# Fitting a nanobody to a helical surface of enolase

A surface that mixes greasy and charged side chains poses a double problem: a binder has to cover the hydrocarbon without stranding polar groups away from water. This site on a eukaryotic enolase, a glycolytic enzyme, was such a surface, with leucine, isoleucine and methionine lying among lysines and acids. The binder was a 120-residue nanobody. All structures and binding outcomes here came from computation, and none from experiment.

Target sequence: MTIQKVHAREIVDSRGNPTVEVEITTDKGMFRSAVPSGASTGAHEACELRDDDKSRYCGKGCLQAVKNVNTIIAPGLIGKDELKQAELDKMMCDLDGTKNKSKLGANAILGCSMAISKAAAARRGIPLYKYIA

Starting nanobody: QVQLQESGGGLVQAGGSLRLSCAASGSTSGIARTDWDRQAPGKQRELVATIFFNDNTHYADSVKGRFTISRDNAKNTVYLQMNSLKPEDTAVYYCNAKALTSSGRVEEYWGQGTQVTVSS

Numbering is sequential along each chain, with no antibody scheme. In the starting model, the binder's CDR1 used R33 to hydrogen-bond to the backbone of target L95 and D96. CDR2 met the helix carrying target K67 to I72 and the loop carrying target K103 and L104, while CDR3 covered target M91, D94 and L95. Each step was compared with the parent sequence, the best design up to that point.

## The target's K103 loop and neighbouring helices

Let's talk about step 1, A32I with H58F: the pair was predicted to hurt binding. In CDR1, A32 had only grazed target I72 and L95. In CDR2, H58 had rested against target K103 and hydrogen-bonded to its backbone, a bond that phenylalanine cannot make. The variant could not be placed reliably, and neither replacement could be blamed alone.

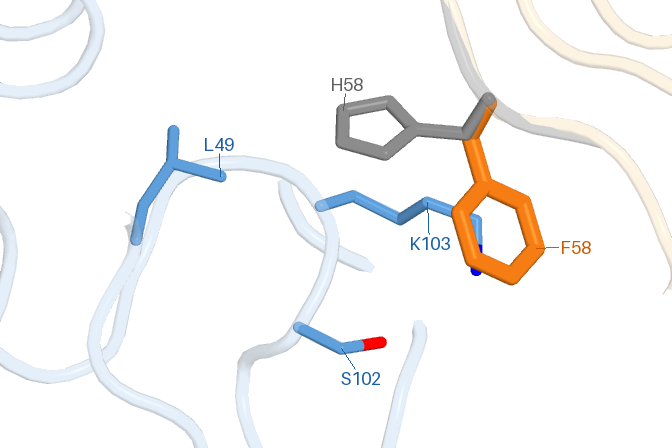
H58F near target L49, S102 and K103, with the variant laid onto the earlier pose; in close-ups the old side chain is gray, the new one orange and target residues blue. Dashes in these pictures mark polar contacts in a single prediction; only those that persist from model to model count as bonds in the text.

With H58W in step 2, the binder was predicted to hold the target less firmly. No trustworthy pose emerged to show what became of the contacts with target K103. Tryptophan retains a ring NH but is much larger than histidine, so bulk beside this loop was a plausible cause.

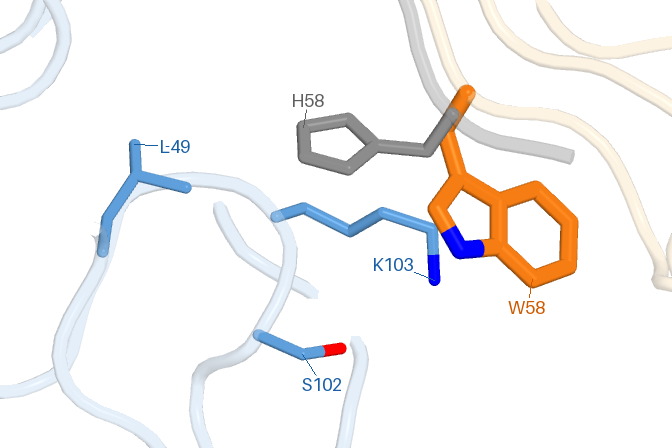
H58W beside target L49, S102 and K103.

For L100N in step 3, the computed binding outlook was negative. L100, in CDR3, had lain against target M91 and L95, and without it the binding mode became uncertain. A shorter, polar amide probably made a poor cover for those hydrophobic side chains.

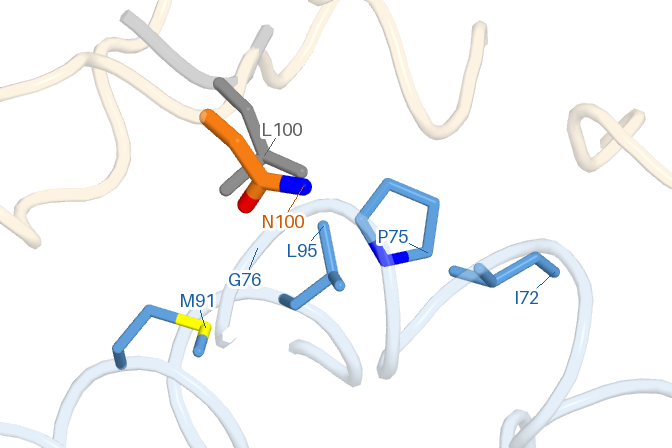
L100N among target I72, P75, G76, M91 and L95.

In step 4, the predicted effect of N54D with A99H was a reduction in binding. N54, in CDR2, had hydrogen-bonded to target N68 and T71, bonded through its backbone to K67, and leaned on K67 and I72. A99, in CDR3, had no lasting contact. Aspartate lacks asparagine's side-chain donor, and histidine might have crowded CDR3, but the model gave no dependable pose and the two effects could not be separated.

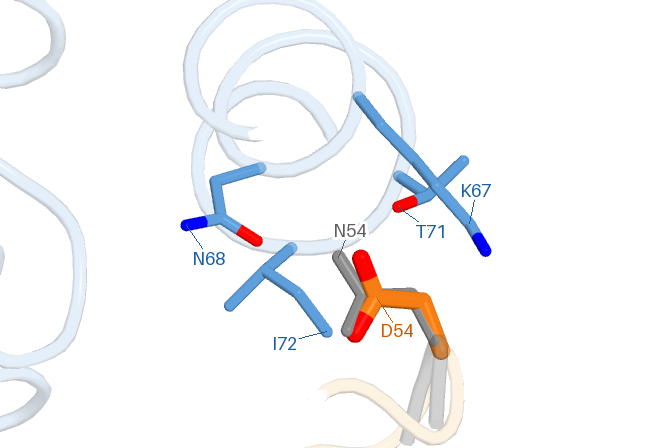
N54D with target K67, N68, T71 and I72, the variant laid onto the earlier pose.

## The CDR3 and CDR2 loops

When G104P was engineered into the binder in step 5, the target was predicted to find it a far tighter partner. G104, in CDR3, had merely brushed target K80 and M91, whereas the proline ring sat against target E87. Binder T101 also gained a backbone hydrogen bond to target K80. Proline restricts the backbone, so it may have held the loop in a shape suited to this surface. The gain came even though binder F53 lost its contact with target I72 and binder R33 approached the like charge of target K103. G104P entered the parent sequence.

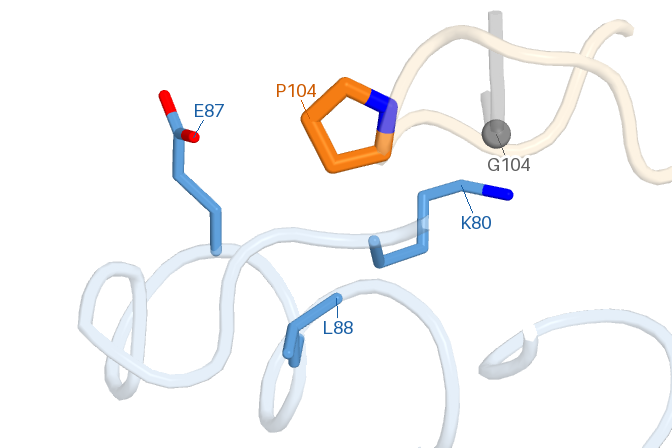
G104P near target K80, E87 and L88.

Swapping in N54Y in step 6 left a weaker predicted binder. Tyrosine lay against target K67 and T71, but gave up asparagine's hydrogen bonds to N68 and T71 and its contact with I72. Binder F52 picked up target L95, which did not compensate. The small amide apparently matched the polar groups of this helix better than a large ring did.

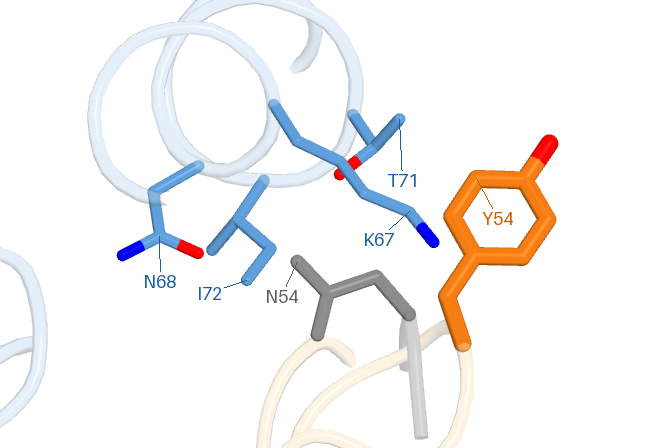
N54Y against target K67, N68, T71 and I72.

Step 7 brought E108Q, which was predicted to hurt binding badly. E108, in CDR3, had made no persistent contact with the target, yet removing its charge left the complex without a reliable pose. The contacts did not explain this result.

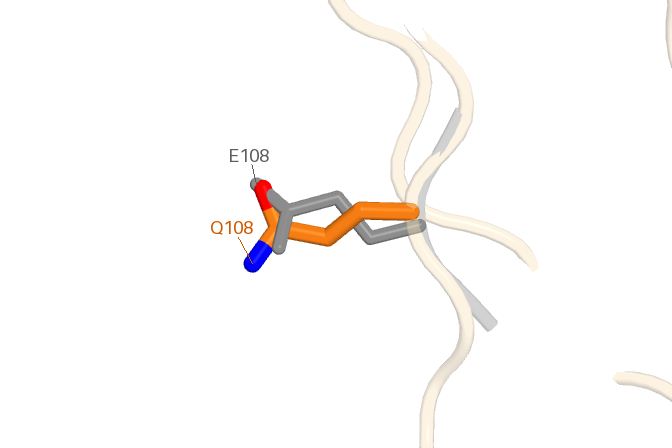
E108Q in the variant laid onto the earlier pose, with no target residue close enough to be drawn.

## The hydrophobic surface around target I72 and L95

With F52L and S102W in step 8, the binder held the target far less firmly in the prediction. F52, in CDR2, had spanned target I72, K103 and L104, while binder S102, in CDR3, had only skimmed target K80. One replacement shrank a well-used side chain and the other added bulk at the margin. Either could have caused the loss of a credible pose.

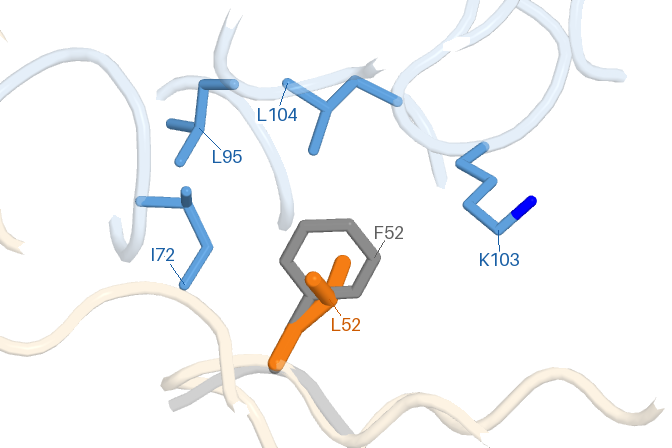
F52L with target I72, L95, K103 and L104, the variant laid onto the earlier pose.

The modelled binding outlook for F52H in step 9 was strongly negative, and the binder could not be positioned with any certainty. Histidine kept a flat ring, but a smaller and more polar one. This suggested that target I72, L104 and the hydrocarbon stem of K103 needed a broad nonpolar face.

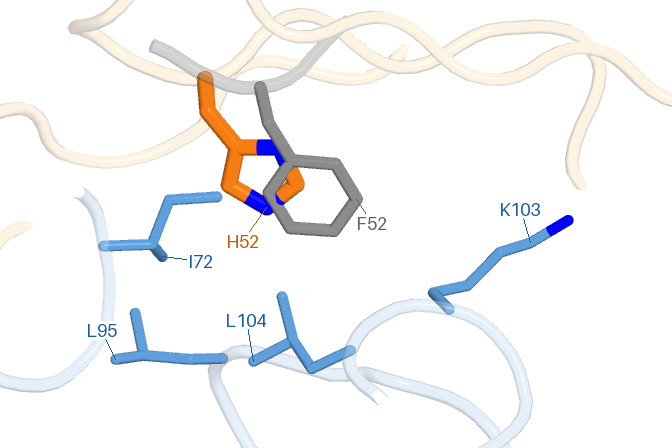
F52H amid target I72, L95, K103 and L104.

The computed effect of F52L with K98R in step 10 was a reduction in binding. The binder adopted a different pose, in which L52 met target P75 in place of I72, K103 and L104. Position 98, in CDR3, moved from a faint contact with target D94 and L95 to an equally faint one with T71. This was consistent with phenylalanine anchoring the original pose, although K98R may have contributed.

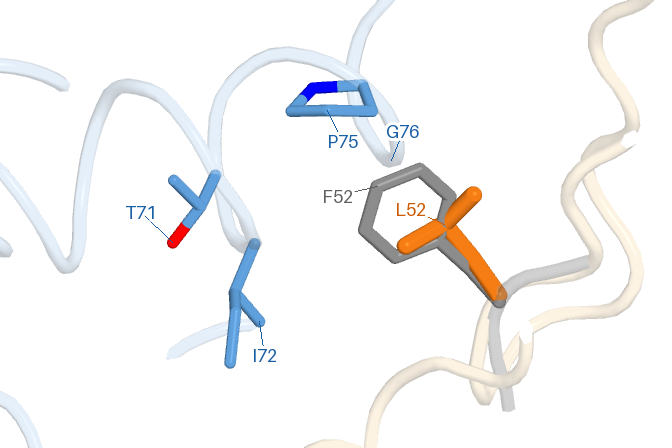
F52L near target T71, I72, P75 and G76, with the old binder laid onto the new pose.

Once A32Y and V106Q were built into the binder in step 11, it was expected to be a far looser partner. In the parent sequence, A32 sat against target L95, and V106, in CDR3, covered target M91, D94 and L95. No convincing pose remained. Tyrosine may have been too large and glutamine too polar for this patch, but neither was tested alone.

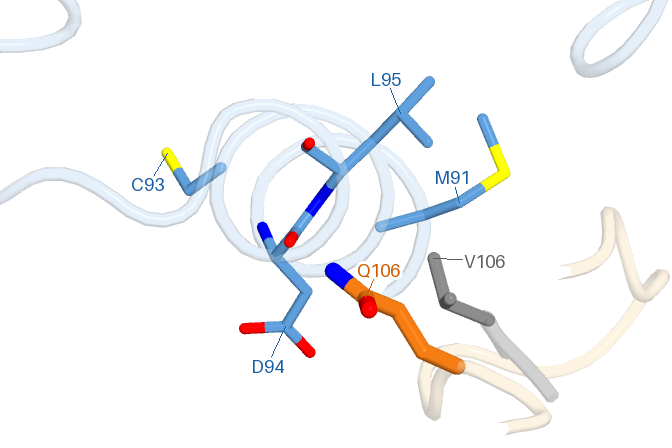
V106Q with target M91, C93, D94 and L95, the variant laid onto the earlier pose.

## The rim of the interface

Swapping in T57I and H58F in step 12 gave a stronger predicted binder. Position 57, in CDR2, made no sustained target contact as either residue. H58 by now rested on target K103 without its earlier hydrogen bond, and F58 rested there too. Phenylalanine may therefore have suited the lysine's hydrocarbon stem at little cost, though the credit belonged to the pair. H58F had fared differently in step 1, with another companion and another parent sequence. Both replacements were carried forward.

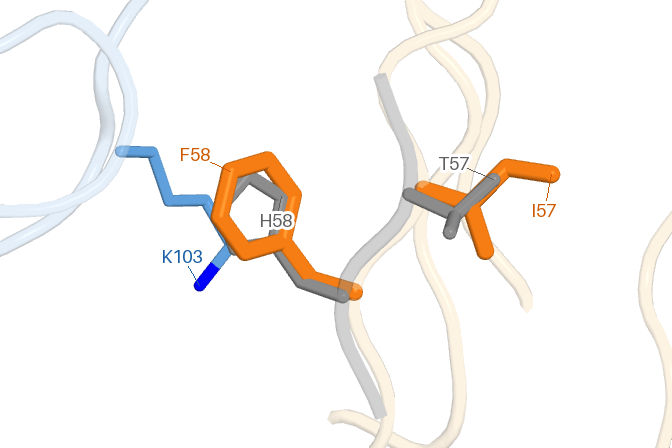
H58F and T57I with target K103.

Step 13 introduced A32R with K98R, and the pair was predicted to hurt binding. A32 had been only lightly touching target I72 and L95, and K98 likewise D94 and L95. Now R32 lay against target I72, R98 hydrogen-bonded to the backbone of target D94, and binder L100 reached target P75. These gains did not explain the decline, although placing charged groups beside a hydrophobic patch may have carried a desolvation cost.

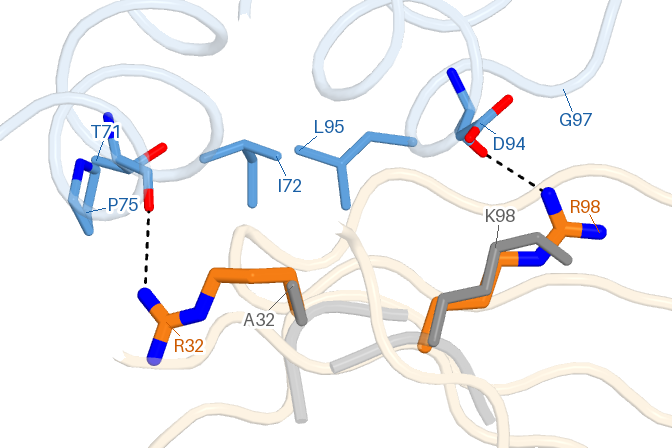
A32R and K98R near target T71, I72, P75, D94, L95 and G97.

With S103D in step 14, the binder was predicted to hold the target about as firmly as before. Like the serine, this CDR3 aspartate stayed at the fringe of target K80, and no salt bridge appeared. Binder P104 gained contact with target L88, while binder L100 lost target L95. The parent sequence was retained.

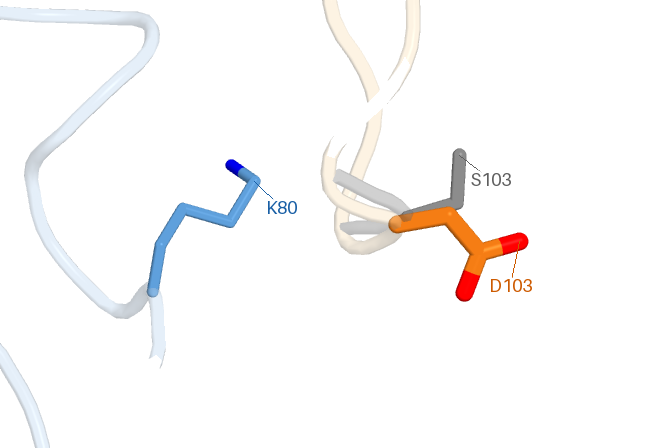
S103D beside target K80.

For N56M in step 15, the predicted binding outlook was positive. N56, in CDR2, had hydrogen-bonded to target N68, whereas methionine lay along both Q64 and N68. A contact between binder T50 and target K103 disappeared. An exposed hydrogen bond competes with water, so the longer, flexible side chain may have offered more by covering the helix. N56M joined the parent sequence.

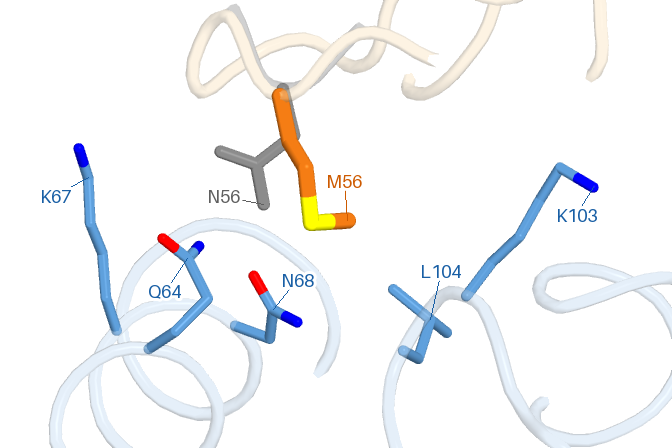
N56M with target Q64, K67, N68, K103 and L104.

## The flanks at target K103, E87 and I72

The modelled effect of F58K in step 16 was a large reduction in binding, with no well-defined pose. F58 had leaned on target K103. Lysine removed the ring and brought a positive charge toward another, near binder R33 as well, so repulsion was a reasonable inference.

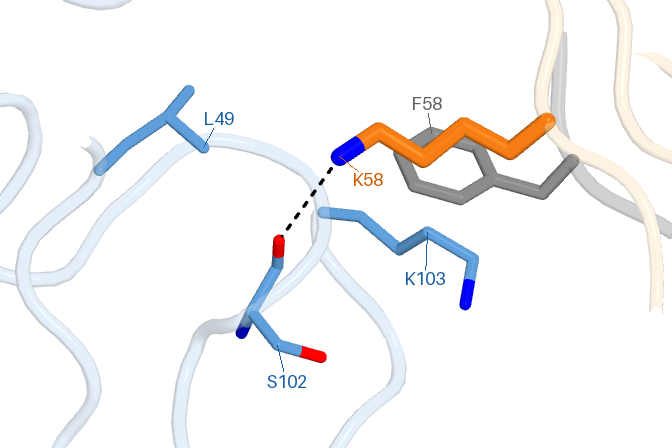
F58K near target L49, S102 and K103.

When P104R was put into the binder in step 17, the target was expected to find it a far looser partner. Proline had sat against target E87. Arginine could in principle pair with that acid, but the variant found no dependable placement. As with the original glycine, the loop probably lacked the restraint that proline supplied.

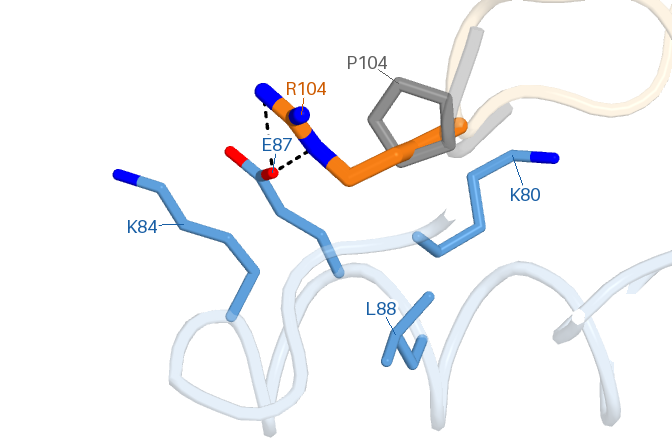
P104R with target K80, K84, E87 and L88.

Swapping in F53S and R105H in step 18 produced a stronger predicted binder. F53, in CDR2, had returned to target I72, and serine only grazed T71 and I72. In CDR3, R105 had hardly reached target E87 and M91, whereas histidine settled against E87. That closer fit may have helped, but the contributions were not isolated. Both replacements were kept.

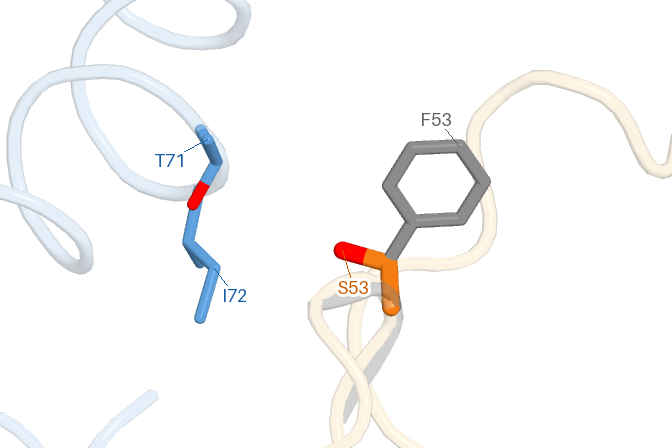
F53S beside target T71 and I72.

## The assembled interface

The best design overall carried F53S, N56M, T57I, H58F, G104P and R105H. It was predicted to bind far better than the starting nanobody, and its interface was modelled with confidence.

Final nanobody: QVQLQESGGGLVQAGGSLRLSCAASGSTSGIARTDWDRQAPGKQRELVATIFSNDMIFYADSVKGRFTISRDNAKNTVYLQMNSLKPEDTAVYYCNAKALTSSPHVEEYWGQGTQVTVSS

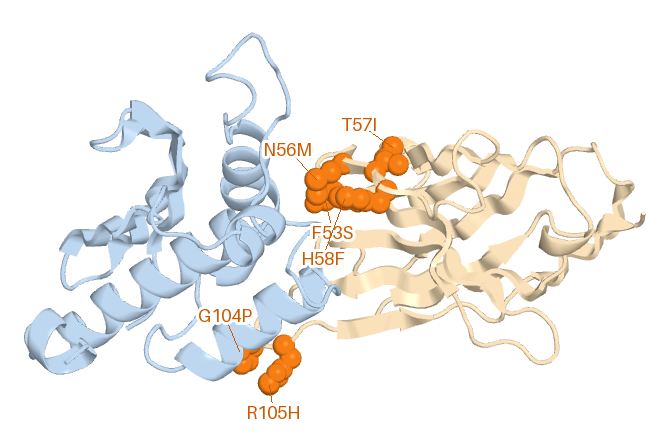
The whole final complex, with the target pale blue, the binder pale orange and side chains that differ from the start as orange spheres.

The predictions favored a nonpolar core, with binder F52 spanning target I72, K103 and L104, binder L100 and V106 covering target M91 and L95, and a small A32 beside them. Polar anchors persisted around this core: binder R33 on the backbone of target L95 and D96, N54 on target N68 and T71, and the backbone of T101 on target K80.

At the edges, they favored proline at binder position 104 against target E87 and methionine at 56 along target Q64 and N68. Phenylalanine at 58 was favored together with I57, and histidine at 105 together with S53.

They disfavored smaller or more polar residues at binder positions 52 and 100, tyrosine at 54, tryptophan or lysine at 58, arginine at 104 and glutamine in place of E108. Larger residues at 32, arginine at 98 and glutamine at 106 appeared only in losing pairs, so the case against them was less certain. Placing a charge near its opposite brought no predicted gain at binder position 103 or 104, and the models more often favored a close fit against the target's side chains.